# Reading a helical minibinder against an archaeal TATA-box-binding protein

## The starting design and how it sits

The target is TATA-box-binding protein C from Halorubrum, a member of the family that recognizes promoter DNA. The binder is a 77-residue helical minibinder.

Target sequence: MVEIVNISAGGDIHREVDLEELSETLDLPMNEFDEEANRLLLRYRTGGEMLILFRTGKYILRGGDSYDGCYEARDKFYEILVDCGLLDDTDDIDFRIQNVVCTEDLGKTVELELLAPELGLKYVDYEPEQFPGLVYRPPERDYTMMIYSSGKLIITGAPSEEVAEQAMEEFWEHI

Starting design: MSKEFIEIAAEKAEKIANDVLDKIEDLSPEEYQPAIKKLIKKVMSKLKDVLSEDEDFDFVIVLISAFYSIAFERENQ

In silico complex, binder last:
């Protein structure tokens, strides 16, 4: 079963924001207005998820490694914005998980030179002088798999953990 | 690989990720995977003689995470 190691999410509060004024209003464990990059970095708990808010009202939520954690952080950040008066309510949340990065361990070594033709040479890139992993982009899929001879692999570009699991189910047919 | 080495490599990785992203005029989500592959090959080819496979694996995850952070920031600014 895959393990999530990174989730990229974001959304839009649909309101232009005076980032410096908002920063001065909020009292949070992390509250950094980056004037040069024109963004506001917030954390509601130490070591937790980070919200990156832009003047346009668009935002990124990162640092989560679980869906429950991302949704909880989303809800907490919206509550904070309502409490400080930036938003009136949380009735119309515009939020989306955009990408997950997953890992898996096959539990056995893999002969990558034999695997490459099995996957289809036109879908793989294996140049061990440059990178020890076999890079596999299955046909008609938006994700990439990187397989190491140790049997460890990375799945990136999947829209969800479920898609990453399906990628692994299909991949096992080649092993 | 020491924590210090990983932190230094991560800072270098972010610089190279920005470099790769700067050369892509109209980066859209459809182009993320080719760009990630280019980034990984560019960075990891310079490190292949220094890193164990486990270190390479861990660092590639750092590179991918850095890529998405930078790409999504650029998309949403």
């Amino acid at each position: 079963m895959v393990e999530i190691v990174n989730i990229s999410a974001g959304g839009d509060i649909h309101r232009e924001v005076d980032l410096e004024e908002l920063s001065e209003t909020l009292d949070l464990p992390m509250n950094e207005f980056d004037e040069e990059a024109n963004r506001l970095l917030l954390r509601y708990r130490t070591g937790g998820e980070m919200l990156i808010l832009f003047r346009t009202g668009k935002y990124i939520l990162r640092g989560g490694d679980s869906y429950d954690g991302c949704y909880e952080a989303r809800d907490k950040f919206y509550e904070i914005l309502v409490d400080c008066g930036l938003l009136d309510d949380t009735d119309d949340i515009d939020f989306r998980i955009q990408n997950v990065v997953c890992t898996e361990d096959l539990g056995k070594t893999v002969e990558l030179e034999l695997l490459a033709p099995e996957l289809g040479l036109k879908y793989v890139d294996y140049e061990p002088e440059q990178f020890p992993g076999l890079v596999y982009r299955p046909p008609e899929r938006d994700y990439t798999m990187m397989i190491y001879s140790s049997g460890k692999l990375i799945i990136t570009g999947a829209p969800s953990e479920e898609v990453a699991e399906q990628a692994m189910e299909e991949f096992w047919e080649h092993i | 690989m020491s924590k210090e080495f990983i932190e230094i490599a991560a800072e270098k990785a972010e610089k190279i990720a920005n470099d790769v992203l700067d050369k892509i005029e109209d980066l859209s989500p459809e182009e993320y995977q080719p760009a990630i592959k280019k980034l990984i090959k560019k960075v990891m080819s310079k490190l292949k003689d220094v890193l164990s496979e486990d270190e390479d694996f861990d660092f590639v995850i750092v590179l991918i995470s850095a890529f998405y952070s930078i790409a999504f920031e650029r998309e949403n600014q």

In the starting model, the binder lays two helices on the target. Helix 2 runs along the target's loops: binder K37 and K41 pair with the acids D125 and E127, and M44 rests on F131. Helix 3 crosses the strands. Its F57, V60, I61 and I64 form a greasy stripe over target residues such as V5, M146 and I154, while Y68, F72 and E73 reach N99, I60 and R39. All of the binding effects described here were produced by a structure prediction model; none was measured in a laboratory.

## Helix 3 over the strands, with its neighbors

The first design combined M44F, D54N, I64R and F72H, and is predicted to be strongly deleterious. In the parent sequence, M44 touched target F131, D54 made a salt bridge with K152, I64 sat against M146 and T156, and F72 covered S8, I60, Q98 and N99. The model could not place the new complex with confidence, so the replacement contacts can't be read. One plausible contributor is I64R, which puts a charge where an oily side chain had been, but the four substitutions were never separated.

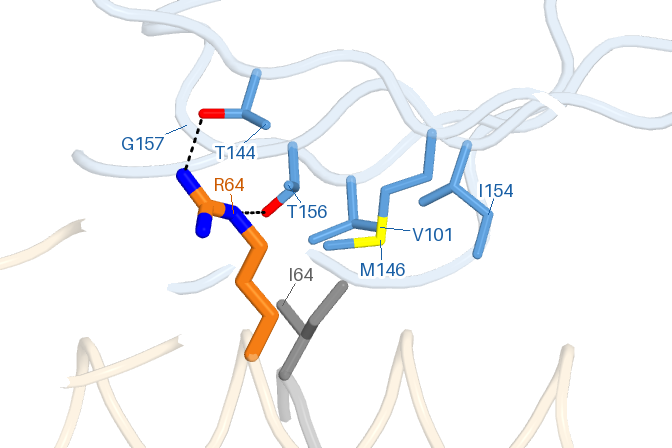
Close-up of I64R, with the old side chain in gray, the new one in orange and target residues including M146, I154 and T156 in blue. The close-ups each come from a single predicted structure, whose polar contacts are dashed; the discussion ignores those that don't recur across predictions.

Y68L plus E73N came next, again on the starting sequence, and is expected to hurt badly. Y68 had rested on target N99 and hydrogen-bonded to T156 and the backbone of G157; L68 kept only faint contact with N99 and V101. E73 had a salt bridge with R39, and N73 kept just the contacts with F54 and I60. Both changes removed polar partners, which probably explains much of the drop.

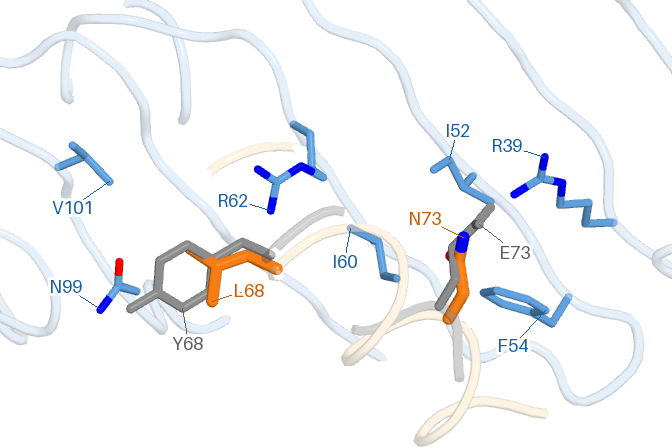
Close-up of Y68L and E73N, with target residues including R39, F54, I60 and N99.

E53H plus V60L comes out far behind in the prediction. E53 had touched target Y148 and hydrogen-bonded to S150, and V60 had nestled against F131 and I154. No trustworthy placement came back, so the contacts don't show which substitution did the damage.

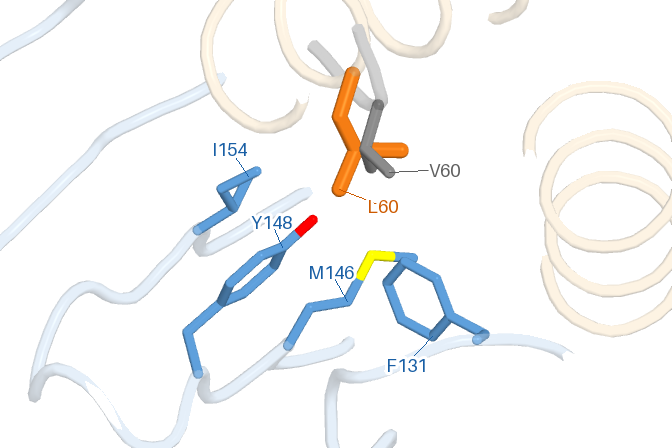
Close-up of V60L, with target residues F131, M146, Y148 and I154.

D56E, V60I, Y68H and F72Y were then combined, and the set is predicted to be deleterious. E56 lost D56's hydrogen bond to target Y148, I60 kept F131 but not I154, and H68 dropped the hydrogen bonds to T156 and G157. Y72 still lay on S8, I60 and Q98, and added A9 and G10. The likeliest reason is the lost polar contacts, though the blame can't be divided.

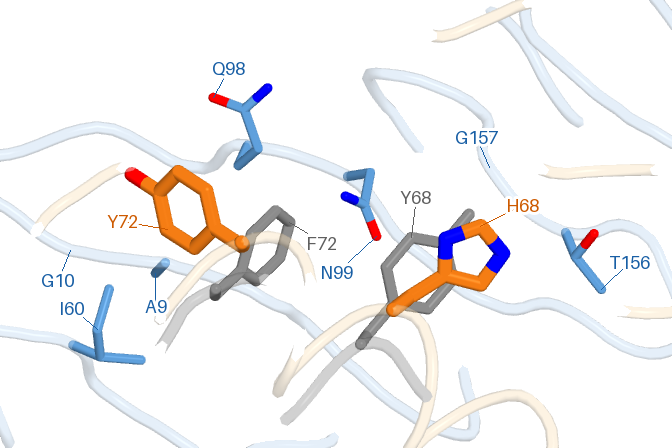
Close-up of Y68H and F72Y, with target residues including G10, I60, Q98, N99 and G157.

## Helix 2 along the loops, and the middle of helix 3

I40V plus S45G is predicted to be neutral, so the parent sequence stayed as it was. V40 still touched target F131 and M146, as I40 had. G45 kept the backbone-to-backbone hydrogen bond with Q130 and lost only its side-chain contact. Valine is a slightly smaller oily residue, which fits the lack of change.

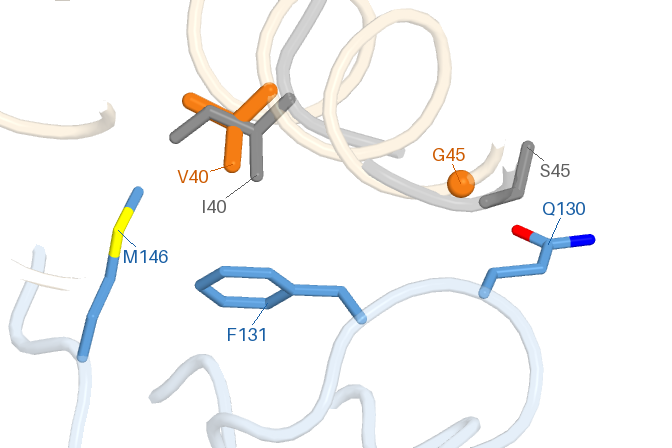
Close-up of I40V and S45G, with target residues Q130, F131 and M146.

With E53D, D54N, S65N and Q77M, the design comes out behind in the prediction. D53, one carbon shorter than glutamate, lost its hold on target Y148 and S150. N54 replaced a salt bridge to K152 with an uncharged hydrogen bond. N65 gained a hydrogen bond to N6, and M77 stayed on F54. The losses at 53 and 54 apparently outweighed the gain at 65.

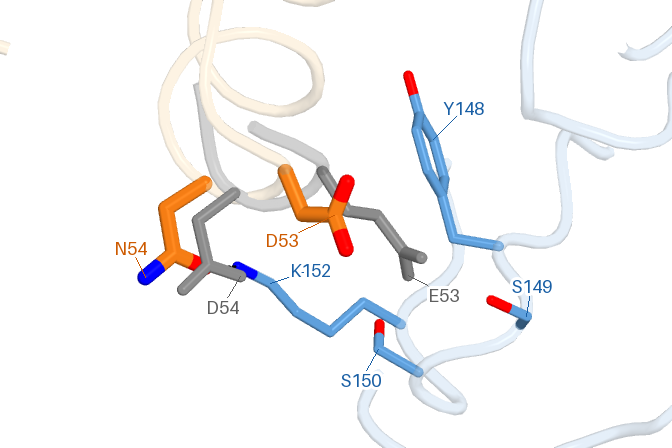
Close-up of E53D and D54N, with target residues Y148, S149, S150 and K152.

D54E, D56I, V60S and Y68V together are predicted to be harmful. E54 hardly reached target K152, I56 kept P132 but gave up the hydrogen bond to Y148, and V68 kept N99 but neither T156 nor G157. S60 did gain a hydrogen bond to Y148, while losing its contacts with F131 and I154. Again, polar partners went missing at several positions at once.

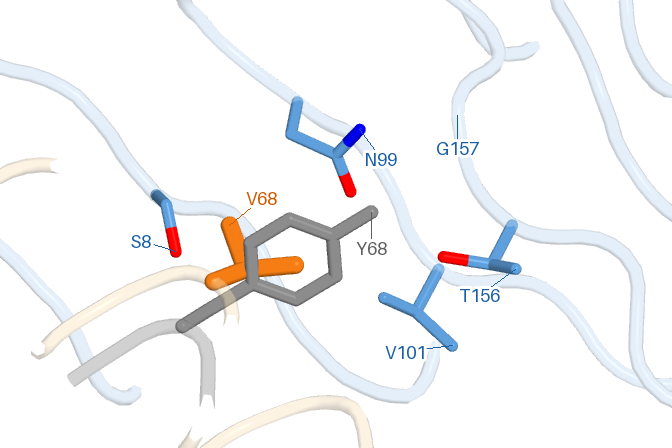
Close-up of Y68V, with target residues including N99, V101, T156 and G157.

Q33K, K41Y, M44S and S69N made up the following design, which is predicted to be beneficial; all four were carried into a new parent sequence. K33 reached the acid D142 and hydrogen-bonded to the backbone of R141, in place of Q33's bond to T144. Y41 gave up K41's salt bridges with D125 and E127 but lay over E127, Q130 and F131. S44 still touched F131, and N69 swapped a hydrogen bond to R62 for bonds to N6 and S8. The new contacts probably help, but no variant shows which substitution mattered most.

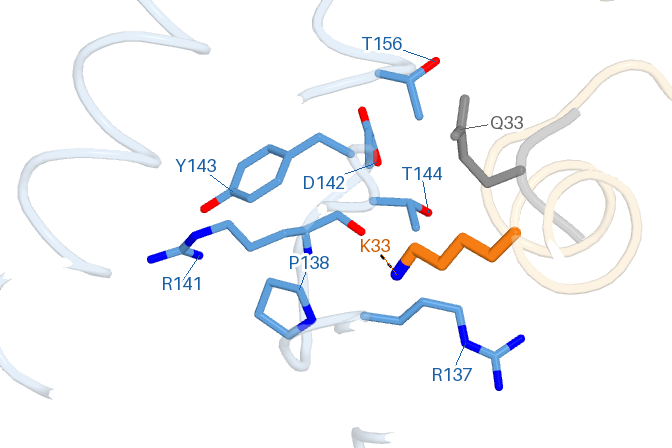
Close-up of Q33K, with target residues including R137, R141, D142 and T144.

## The far end of helix 3, and its partners

D56Y plus N69S, the latter restoring the starting residue, is predicted to be strongly deleterious. Y56 touched target F131 and P132 but lost the hydrogen bond to Y148. S69 went back to bonding R62 and gave up N6 and S8. E53 also lost its grip on Y148 and S149, so the bulky tyrosine may have disturbed its surroundings.

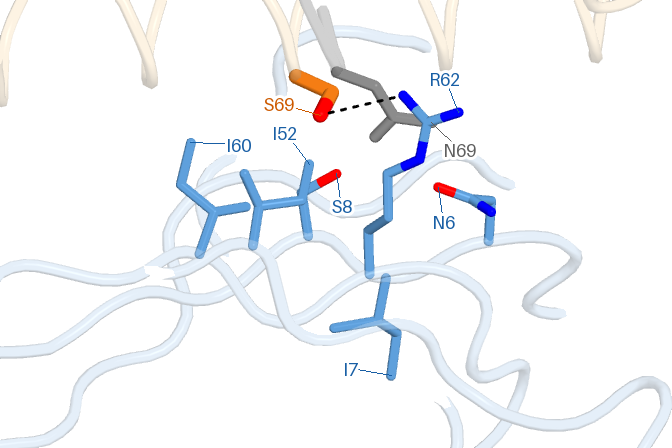
Close-up of N69S, with target residues including N6, S8, I60 and R62.

F72W plus E73N is expected to hurt. In the parent sequence F72 covered target S8, A9, G10, I60 and Q98; W72 kept only Q98. N73 touched I60 but lost the salt bridges that E73 made with R39 and R62. An uncharged side chain can't replace those, which is a likely part of the cost.

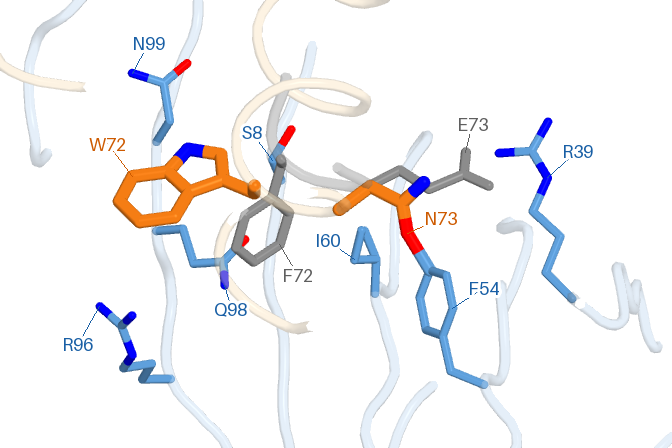
Close-up of F72W and E73N, with target residues including S8, R39, I60 and Q98.

S44D plus Q77R comes out behind in the prediction. D44 lost contact with target F131, perhaps because a charge sits poorly against an aromatic ring. R77 still touched F54 but brought its positive charge near R39, another plausible penalty.

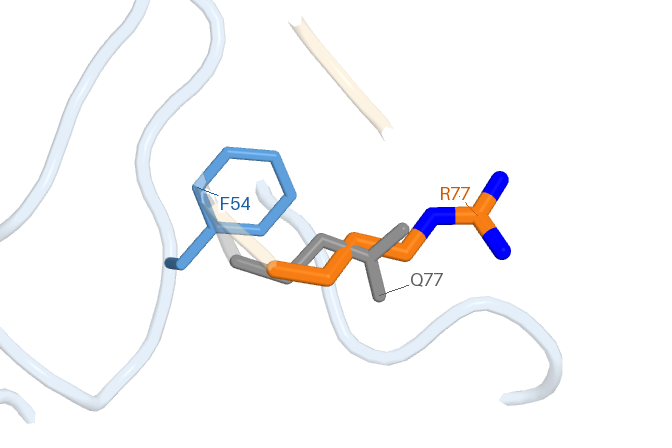
Close-up of Q77R, with target residue F54.

N69F, F72W, E73I and E75K were tried together, and the set is predicted to be deleterious. F69 lay on target I52, I60 and R62 without N69's hydrogen bonds to N6 and S8. W72 kept G10, I60 and Q98, while I73 kept F54 but lost both arginine salt bridges. Residue 75 had no steady contact before or after. Added greasy surface evidently didn't make up for the lost polar pairing.

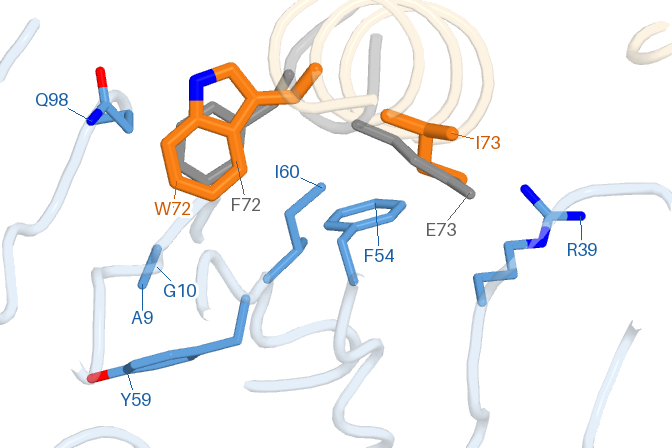
Close-up of F72W and E73I, with target residues including G10, R39, F54, I60 and Q98.

## The central stretch of helix 3

I61V plus Y68Q is predicted to be harmless but no improvement, and the parent sequence was kept. V61 held target V5 and I154 while losing T103. Q68 gave up G157 but hydrogen-bonded to S8 and to the backbone of N99. That new polar contact may have offset what the tyrosine lost.

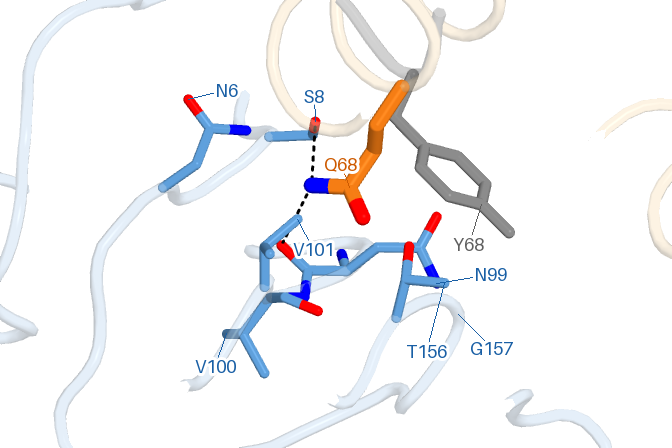
Close-up of Y68Q, with target residues including S8, N99, T156 and G157.

K48P plus E53V is predicted to be very harmful. P48 lost K48's contacts with target E129, and S45's backbone hydrogen bond to Q130 vanished as well. V53 still touched Y148 but not S149. Proline commonly disrupts helices, which could account for the wider disturbance.

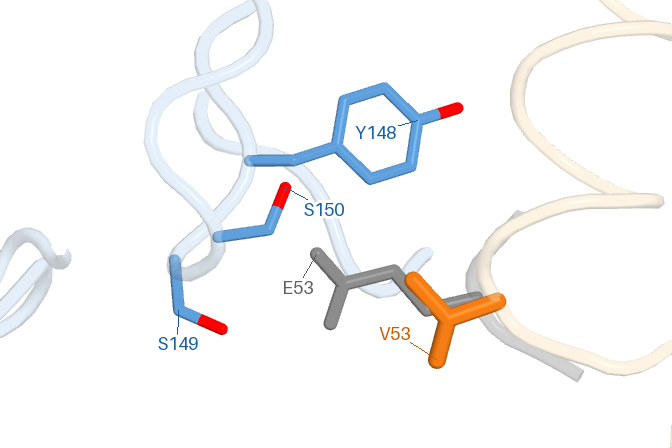
Close-up of E53V, with target residues Y148, S149 and S150.

I40V returned, this time with F57Y, and the pair comes out ahead in the prediction; both substitutions joined the parent sequence. V40 kept target F131 and M146. Y57 kept all of F57's contacts, from T103 and Y148 to K152, L153 and I154, and added a hydrogen bond to the backbone of L153. That extra bond is the likelier source of the gain, since I40V had been part of a neutral pair earlier.

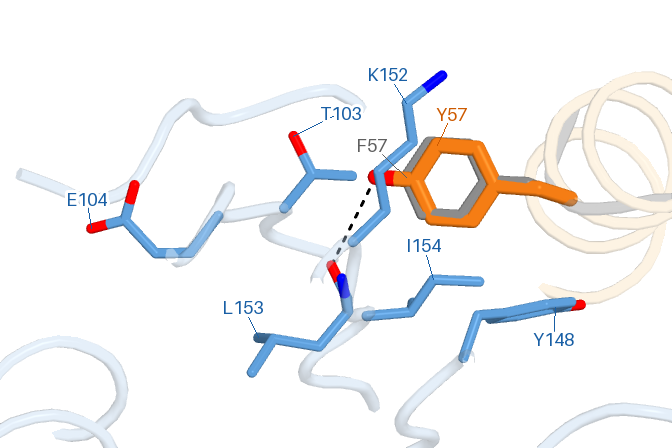
Close-up of F57Y, with target residues including T103, Y148, K152, L153 and I154.

E53L plus V60A is predicted to be neutral, so neither was adopted. L53 traded E53's hydrogen bonds to target S149 and S150 for contact with P132, Y148 and S150. A60 only grazed Y148 and I154. The greasy contacts at 53 may have balanced the losses.

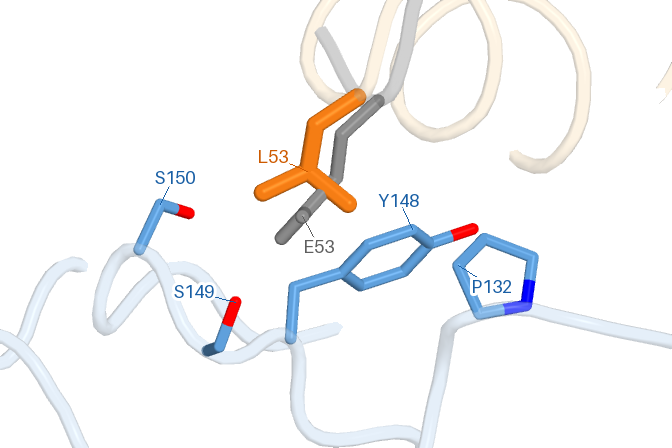
Close-up of E53L, with target residues P132, Y148, S149 and S150.

## The best design and what this target wants

The best design overall carries Q33K, I40V, K41Y, M44S, F57Y and S69N relative to the start, and is predicted to bind better than it did.

Final sequence: MSKEFIEIAAEKAEKIANDVLDKIEDLSPEEYKPAIKKLVYKVSSKLKDVLSEDEDYDFVIVLISAFYNIAFERENQ

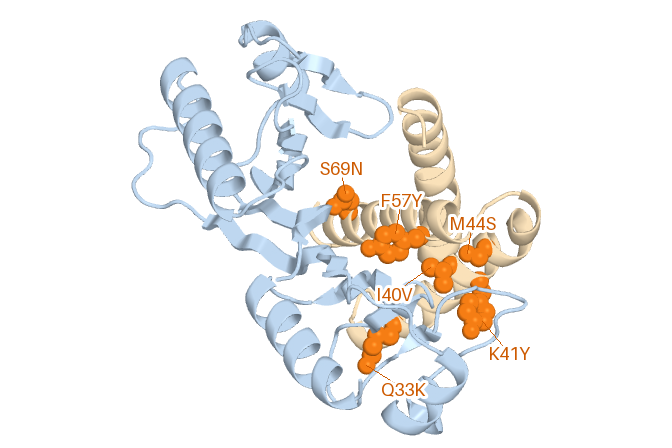
The whole final complex, with the target in pale blue, the binder in pale orange and the side chains that differ from the start as orange spheres.

For the strands, the predictions favor an oily stripe on helix 3. Valine or isoleucine serves at 61, isoleucine is the safe choice at 64, and an aromatic that can also hydrogen-bond suits 57. At 72, keep phenylalanine: histidine, tyrosine and tryptophan all appeared in designs that fell behind.

Around that stripe, polar partners seem to matter. Favor an acid at 73 facing target R39 and R62, aspartate at 54 facing K152 and at 56 facing Y148, and asparagine at 69. At 68, tyrosine or glutamine held up where leucine, histidine and valine did not. Position 53 is less strict, since leucine passed in one pair.

Along the loops, lysine at 33, tyrosine at 41 and serine at 44 came in with a favorable set, and 40 accepts either valine or isoleucine. Avoid proline at 48, a charge at 44 and extra positive charge near R39. Most of these substitutions were tested in groups, so treat each single-residue lesson as a lead, not a verdict.